Scientist: The target is a DUF1311 domain-containing protein from Hyphomicrobiales: MFKKAKRHIALVAMILIDGPAFAVEQCPVSDAATEKAGGYVEAVLAAVRNAPNCEHAVKILEACQFGDSKTNRLLEIVEGKCEPLFMPKASPAVKTAYKKAQARCDAIAVKNSGTMYQSFAAVCRAGKARDFARKYGQGRG

The starting design is an 87-residue minibinder: MISFFQFKELFLKHPEESLKYIEEYLKYVAEKYKDDSEMYLIKLFQLLNFIHSNGNKEIYEKAKETVLKSIPPEDKKILENVLKYIE

Here is the predicted structure of the unmutated complex.
């Protein structure tokens, strides 16, 4: 007669090793932060506002975005953290490329009906702001 | 299964092997957002937008093909439309 308990543990370990629990893309906003801020949207706004830098602000927007036009409120804060890293010293060519990239993102929302497209556009713009801050930031632009 | 943040770290280190991580991420996203198709599409766009910005054309096109064949035709049309704006 064989001992079942050891084989059950091995099967469970294989399932858990495939990583179901740690594959979760998590917004870092807790229930406590939500209650303190007076709602999820306000808690996410506070989290983005308190982000230490452009990169972290973008991570919060990507994890927490609302799937609708309220995501534009997060975008405004993210751009405020990312754009100062490169815009003041950017060459005319870099400024033009950035404005063109942002205009292409905006076209998603302008040319398509539905609040989902507002989130597509905001995610697009946030990514471009981060990418330009990485490439041209810290006074090299 | 890995998070989008973990995927981005792995992609930046090992872009050639990133396609195997995309399939793991797609399994996670499909399960998490099975009842919210709009959020599902936004997460797929986030993935492809990141890959387009940080990879090469060949890796992007393979990733796009993998993603698009994993979703229903109605969703495929929406995502293809949105992707044209970043391509």
């Amino acid at each position: 007669m064989f001992k079942k308990a050891k084989r059950h543990i091995a099967l469970v370990a294989m399932i858990l090793i495939d990583g179901p629990a740690f594959a979760v893309e998590q917004c870092p906003v807790s229930d406590a932060a939500t209650e303190k801020a007076g709602g999820y949207v306000e808690a996410v706004l506070a989290a983005v506002r308190n982000a230490p830098n452009c990169e972290h602000a973008v991570k919060i927007l990507e994890a927490c975005q609302f799937g609708d036009s309220k995501t534009n409120r997060l975008l405004e804060i993210v751009e405020g953290k990312c754009e100062p890293l490169f815009m003041p010293k950017a060459s005319p060519a870099v400024k033009t490329a950035y404005k063109k990239a942002q205009a292409r993102c905006d076209a998603i929302a302008v040319k398509n009906s539905g609040t989902m497209y507002q989130s597509f556009a905001a995610v697009c713009r946030a990514g471009k702001a981060r990418d330009f801050a990485r490439k041209y930031g810290q006074g090299r632009g | 299964m890995i998070s989008f943040f973990q995927f981005k770290e792995l992609f930046l280190k090992h872009p050639e092997e990133s396609l195997k991580y995309i399939e793991e991420y797609l399994k996670y996203v499909a399960e998490k957002y099975k009842d919210d198709s709009e959020m599902y599409l936004i997460k797929l766009f986030q993935l492809l937008n990141f890959i387009h910005s940080n990879g090469n054309k060949e890796i992007y096109e393979k990733a796009k093909e993998t993603v698009l064949k994993s979703i229903p035709p109605e969703d495929k049309k929406i995502l293809e439309n949105v992707l044209k704006y970043i391509e």

Where does it sit?

Colleague: Binder helices 3 and 5 cover a largely hydrophobic target patch including Ile108, Met116, Tyr117, Phe120, Val123 and Cys124. Helices 1 and 2 reach toward target Lys59, Glu62 and the loop around Glu25. All structures and binding effects here are computed predictions, not laboratory measurements.

Scientist: What does changing the binder by Phe4→Tyr + Leu41→Met + Phe45→Tyr + Asn81→Tyr do?

Colleague: The modelled interaction gets much weaker, with no reliable pose. Originally, Phe45 rests on target Phe120, Val123 and Cys124, and Asn81 hydrogen-bonds to target Asn112. A hydroxyl may suit that greasy patch poorly, but no change is isolated.

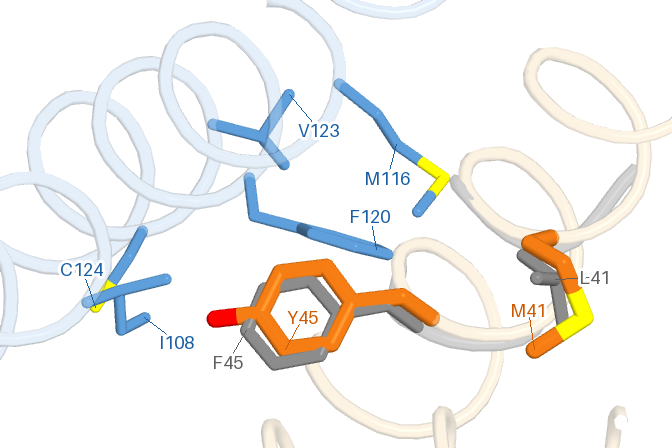
Phe45→Tyr and Leu41→Met near target Met116, Phe120 and Val123, with old side chains gray, new ones orange and target residues blue. The close-ups each come from a single predicted structure, whose polar contacts are dashed; the text counts only contacts that most of the models share.

Scientist: And Gln6→Ile + Lys8→Gln + Glu38→Phe + Val82→Tyr?

Colleague: Predicted binding weakens greatly, and the pose shifts. Phe38 touches more target than glutamate does, but Tyr82 loses valine's contact with target Ile108, and binder Ile42 and Phe45 lose some packing. Added bulk may unseat the helices.

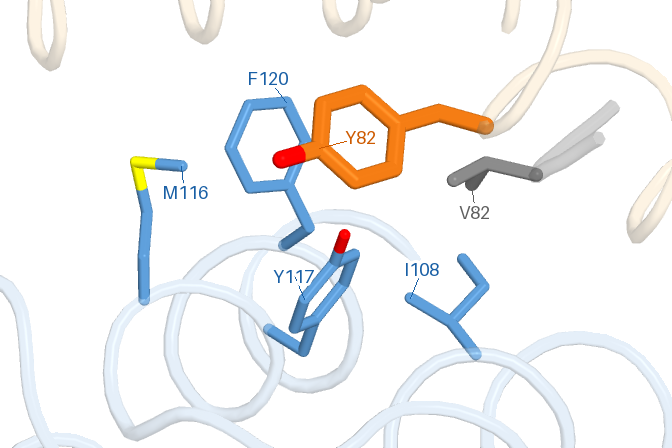
Val82→Tyr beside target Ile108, Tyr117 and Phe120.

Scientist: What about Phe45→Tyr + Val82→Asp + Ile86→Leu + Glu87→Asp?

Colleague: The modelled interaction is far weaker, without a dependable pose. Aspartate puts a charge where Val82 meets target Ile108, Tyr117 and Phe120, plausibly a costly burial.

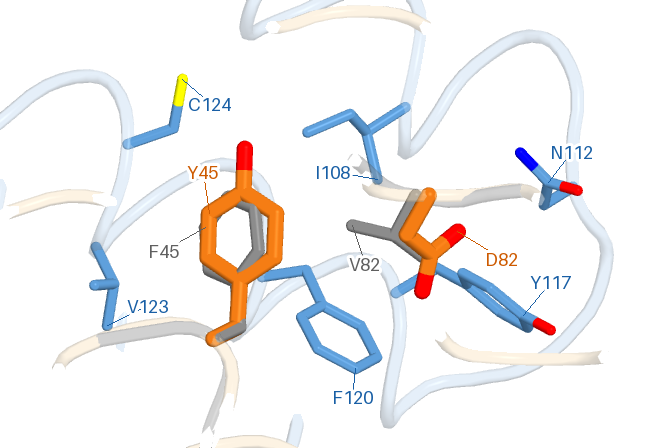
Phe45→Tyr and Val82→Asp near target Ile108 and Phe120, with the mutant laid onto the earlier pose.

Scientist: What happens with Phe5→Ser?

Colleague: The modelled interaction gets stronger, making this the best design so far. Phe5 leans on target Lys59, which serine only grazes, while binder Ser3 gains contact with target Val24. The binder's tip may settle better, though the contacts give no clear reason.

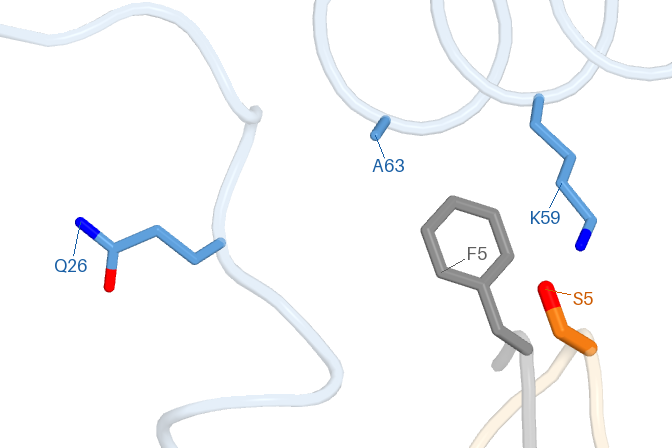
Phe5→Ser near target Gln26, Lys59 and Ala63.

Scientist: From there, Asn49→Asp?

Colleague: Predicted binding holds about level, so the change is dropped. Aspartate turns a glancing contact with target Lys128 into a salt bridge, perhaps only repaying the cost of shedding water.

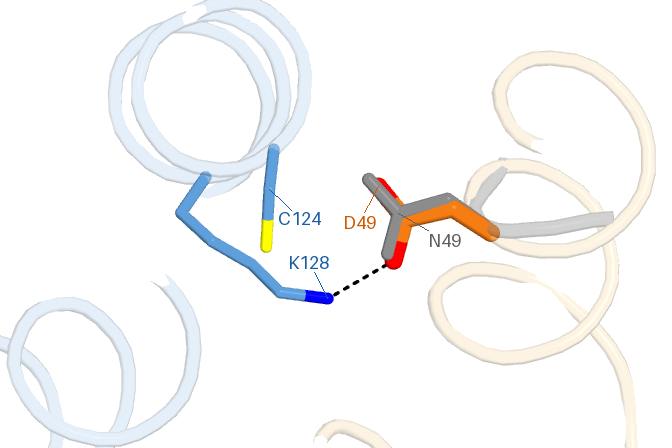
Asn49→Asp beside target Cys124 and Lys128, with the old binder laid onto the new pose.

Scientist: How does Lys8→Gln + Asn56→Thr fare?

Colleague: It strengthens the modelled interaction, and both changes carry forward. Lys8, in helix 1, forms a salt bridge with target Glu62 but sits near positive Arg130. Neutral glutamine gives up both attraction and repulsion, possibly a good trade. Loop position 56 makes no lasting contact either way, and the credit cannot be divided.

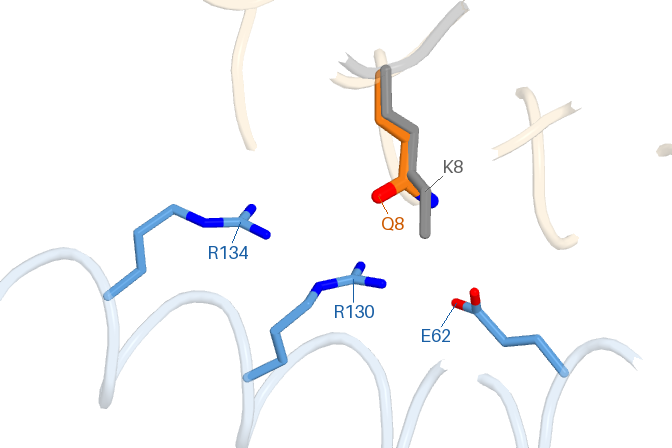
Lys8→Gln among target Glu62, Arg130 and Arg134.

Scientist: Next, Ser5→Asn + Leu12→Pro?

Colleague: The interaction gets weaker in the model. Asn5, like serine, only brushes the target. Pro12 loses leucine's packing against target Arg134 and probably disturbs helix 1, since proline lacks a backbone hydrogen-bond donor.

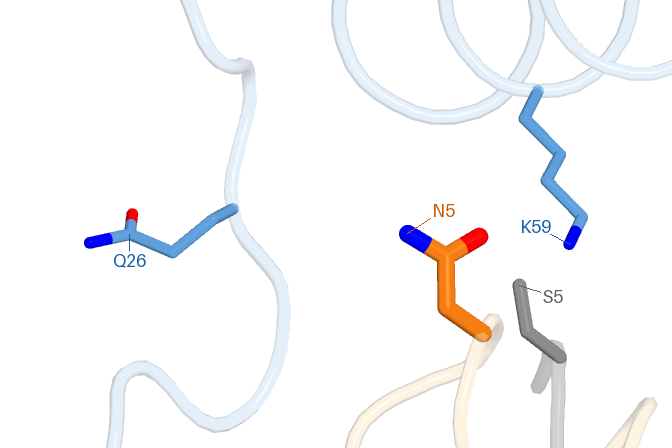
Ser5→Asn near target Gln26 and Lys59.

Scientist: And Met1→Lys + Ile2→Met + Leu41→Ile + Ile42→Thr?

Colleague: Predicted binding becomes much weaker, and the binder moves. Lys1 finds target Ile17 and Val24, but Thr42 lacks isoleucine's contacts with target Gly67 and Val123. A polar residue may be unwelcome so centrally in helix 3.

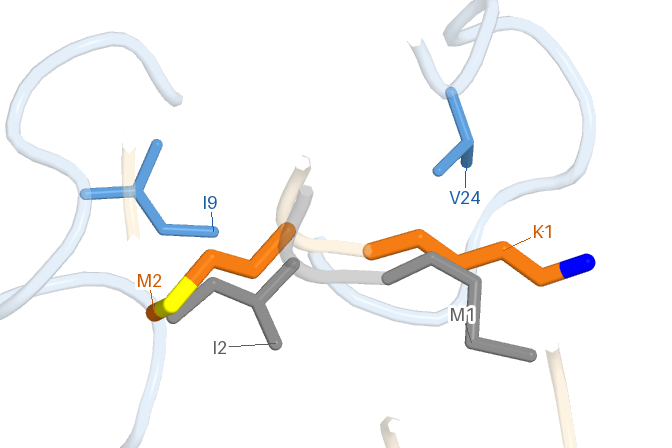
Met1→Lys and Ile2→Met with target Ile9 and Val24, the old binder laid onto the new pose.

Scientist: What of Ile42→Val + Asn49→Asp?

Colleague: The modelled interaction is essentially unchanged, and neither is kept. Valine retains target Phe120 and Val123, suggesting that a smaller hydrophobic residue suffices. Asp49 again pairs with target Lys128.

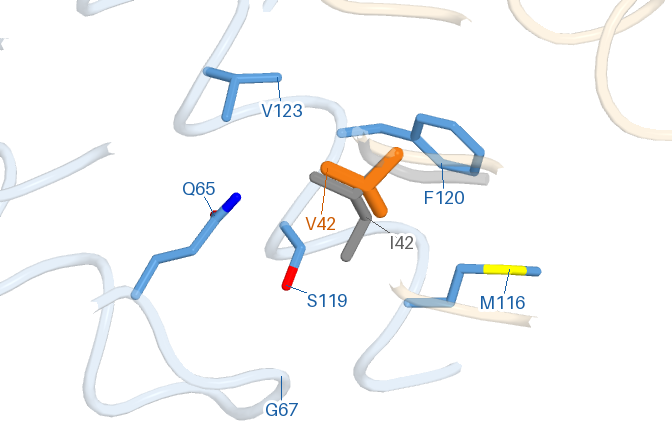
Ile42→Val against target Ser119, Phe120 and Val123.

Scientist: Now Ser3→Arg + Phe4→His + Val82→Phe + Lys84→Gln?

Colleague: The modelled interaction weakens sharply, leaving no trustworthy pose. Beforehand, Ser3 lies on the target's Val24 loop and Phe4 on its Glu62. Those contacts may be disrupted, or a ring may overfill Val82's place beside target Ile108.

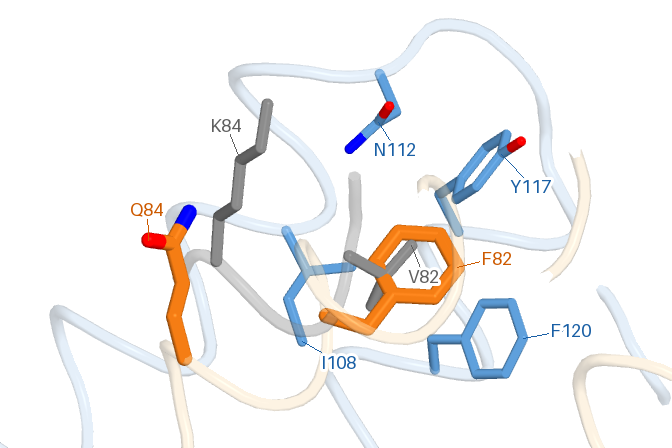
Val82→Phe and Lys84→Gln near target Ile108, Tyr117 and Phe120.

Scientist: How about Ser3→Thr + Tyr28→Ser + Gln46→Glu + Asn81→His?

Colleague: The modelled interaction grows stronger, and this becomes the best design so far. Thr3 extends its loop contact to target Ala23, while Ser28 gives up tyrosine's contact with target Glu25. His81 preserves the hydrogen bond to target Asn112. Glu46 still packs against target Glu62 and Val123, despite sharing Glu62's charge. Which change helps is unresolved.

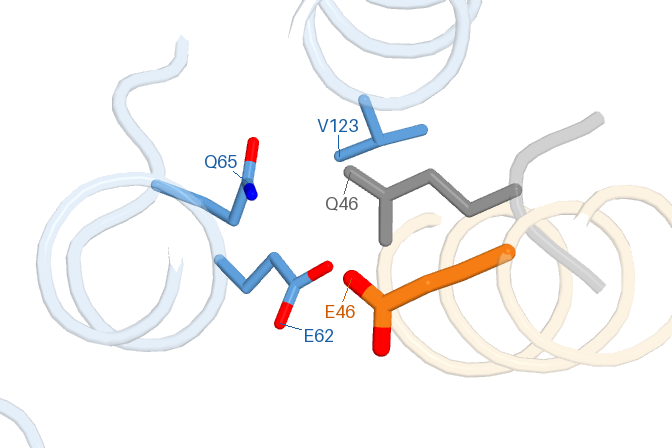
Gln46→Glu near target Glu62, Gln65 and Val123.

Scientist: On that design, Glu38→Asp + Phe45→Tyr + Phe50→Met + His52→Phe?

Colleague: Binding is predicted to be far weaker, in a shifted pose. Tyr45 keeps phenylalanine's partners, but positions 50 and 52 lose their light contacts, binder Ile42 leaves target Ser119 and Val123, and binder Gln8 loses a hydrogen bond to target Arg134. Helix 3 seems to sit less well.

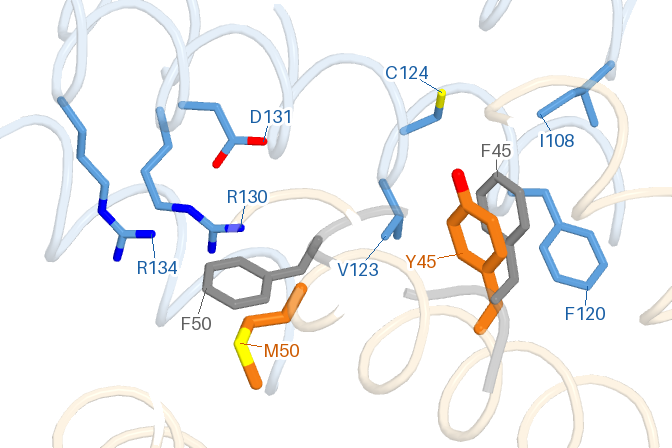
Phe45→Tyr and Phe50→Met near target Phe120, Val123 and Arg134.

Scientist: And Thr3→Ser + Ser5→Tyr?

Colleague: The modelled interaction stays about the same, so neither carries forward. Tyr5 trades serine's hydrogen bond with target Glu25 for bonds to Glu62 and Arg130, while Ser3 loses target Ala23 and Val24. These may cancel, and position 5 apparently can hold a ring.

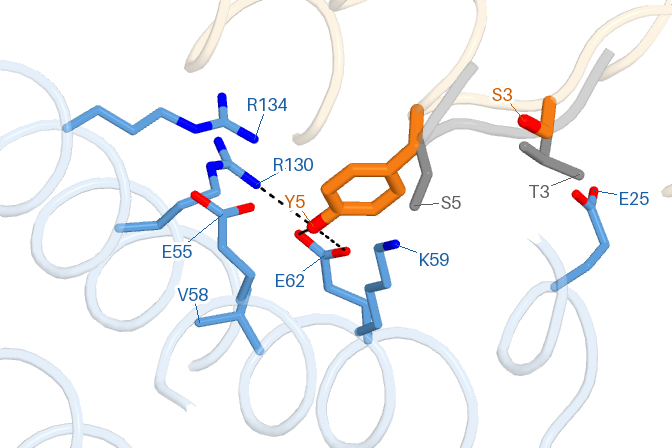
Ser5→Tyr and Thr3→Ser near target Glu25, Lys59, Glu62 and Arg130.

Scientist: What does Lys32→Gln + His81→Asp give?

Colleague: No appreciable difference in predicted binding, and it is set aside. Gln32, in helix 2, gains hydrogen bonds to the target backbone at Ala23 and Val24, perhaps offsetting the bond to target Asn112 that Asp81 loses.

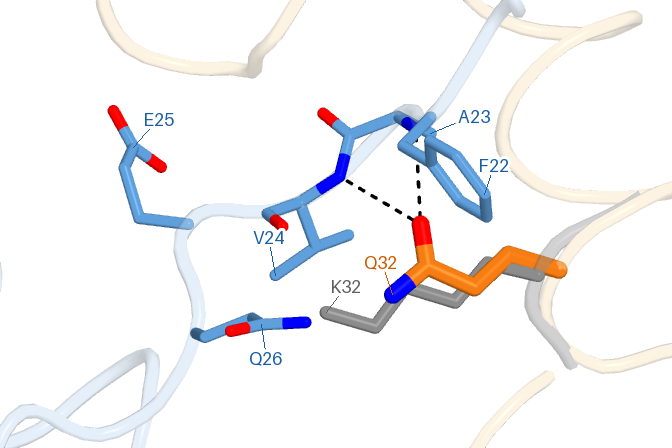
Lys32→Gln beside target Ala23, Val24 and Glu25.

Scientist: Then Lys43→Asn + Phe45→Tyr + Glu46→Lys + His52→Leu?

Colleague: A weaker modelled interaction results. Lys46 removes the like-charge pairing with target Glu62, but the shorter Asn43 loses lysine's hydrogen bond to that residue's backbone. Tyr45 keeps its packing, though its hydroxyl remains a suspect.

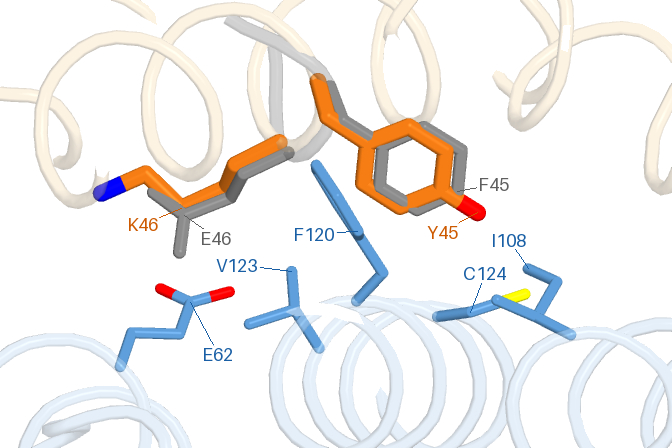
Phe45→Tyr and Glu46→Lys near target Glu62, Phe120 and Val123.

Scientist: What about Tyr33→Leu?

Colleague: Predicted binding barely moves, so tyrosine stays. Leucine reaches target Val24, where tyrosine has no stable contact, but this peripheral packing seems to add little.

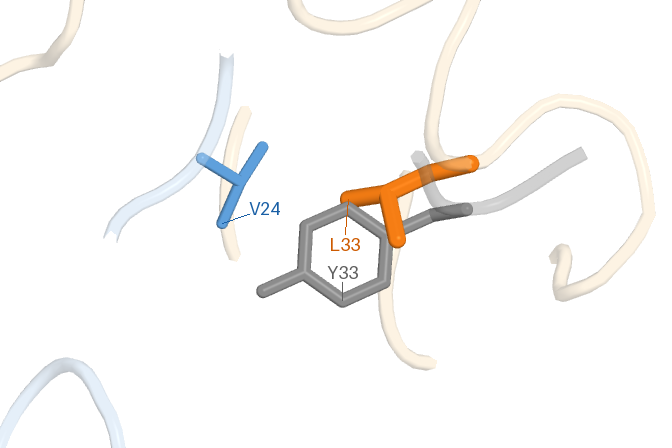
Tyr33→Leu beside target Val24.

Scientist: And Lys32→Leu + Phe45→Leu + Asn49→Trp + His81→Glu?

Colleague: The modelled interaction gets much weaker. Leu45 keeps target Phe120 but loses Val123 and Cys124, and bulky Trp49 now rests on Cys124. Hydrogen bonds from binder positions 81 and 85 to target Asn112 disappear, as does binder Asn54's to target Asp131. Leu32's new loop packing apparently cannot compensate.

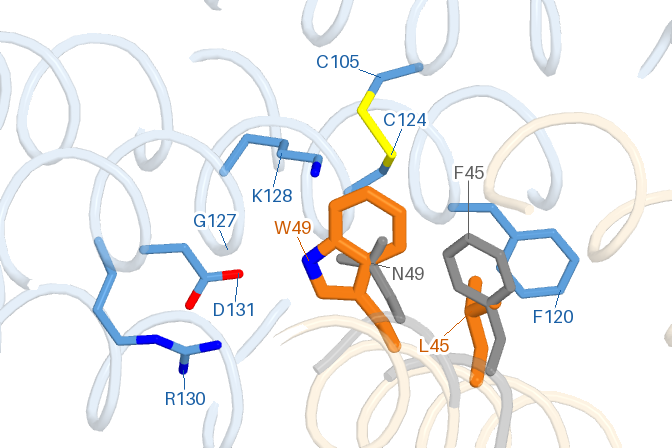
Asn49→Trp and Phe45→Leu near target Phe120, Cys124 and Lys128.

Scientist: How does Ser5→Phe + Glu23→Lys + Asp35→Glu + Glu46→Arg do?

Colleague: The modelled interaction weakens, even though Arg46 forms salt bridges with target Glu25 and Glu62. Phe5 exchanges serine's hydrogen bond to target Glu25 for packing on Lys59, reversing an earlier helpful change, and binder Phe4 loses target Glu62. Binder positions 23 and 35 stay clear of the target.

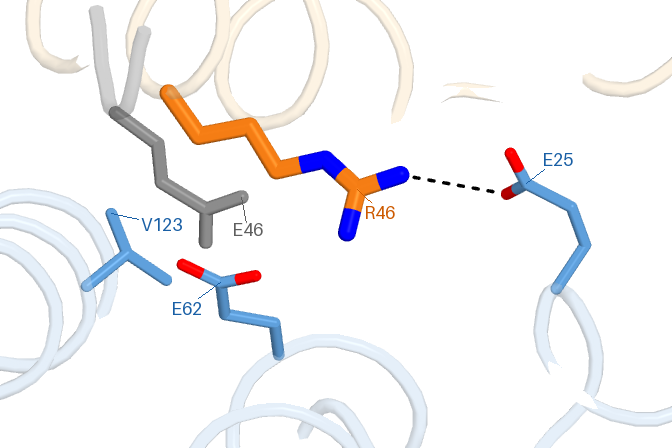
Glu46→Arg near target Glu25, Glu62 and Val123.

Scientist: Which design comes out best overall?

Colleague: The one carrying Ser3→Thr + Phe5→Ser + Lys8→Gln + Tyr28→Ser + Gln46→Glu + Asn56→Thr + Asn81→His. Its modelled interaction is far stronger than the starting design's, with a confidently predicted interface.

Its sequence is: MITFSQFQELFLKHPEESLKYIEEYLKSVAEKYKDDSEMYLIKLFELLNFIHSNGTKEIYEKAKETVLKSIPPEDKKILEHVLKYIE

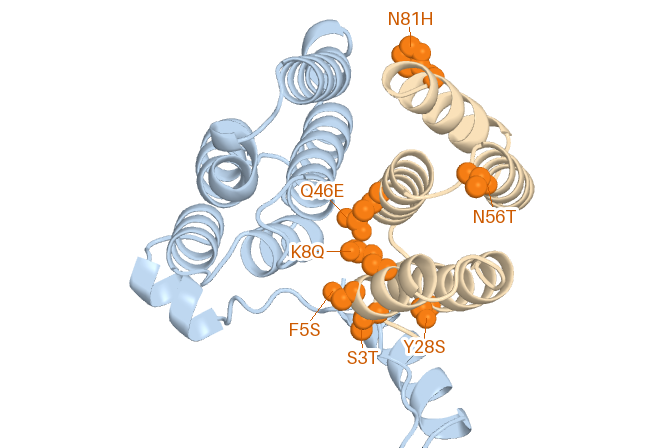
The final complex, with the target pale blue, the binder pale orange and side chains differing from the start as orange spheres.

Scientist: So what does this target want from a binder?

Colleague: The predictions favor a close-fitting hydrophobic center: isoleucine or valine at binder position 42, with Phe45, Ile78 and Val82, around target Phe120. Every mutant replacing Phe45 or Val82 has weaker predicted binding, though always alongside other changes.

Around that center, they favor hydrogen bonds: binder His81 and Tyr85 to target Asn112, Ser53 and Asn54 to target Asp131, and Lys43 to the target's Glu62 backbone. Near the binder's tip, the preferred design uses neutral polar Thr3, Ser5 and Gln8, and only serine's advantage over phenylalanine at 5 is shown in isolation.

They argue against tyrosine or leucine at 45, rings or aspartate at 82, threonine at 42 and proline within helix 1. Nor do they reward salt bridges for their own sake: Asp49 brings no predicted gain, and positive residues at 46 appear only in mutants modelled as weaker.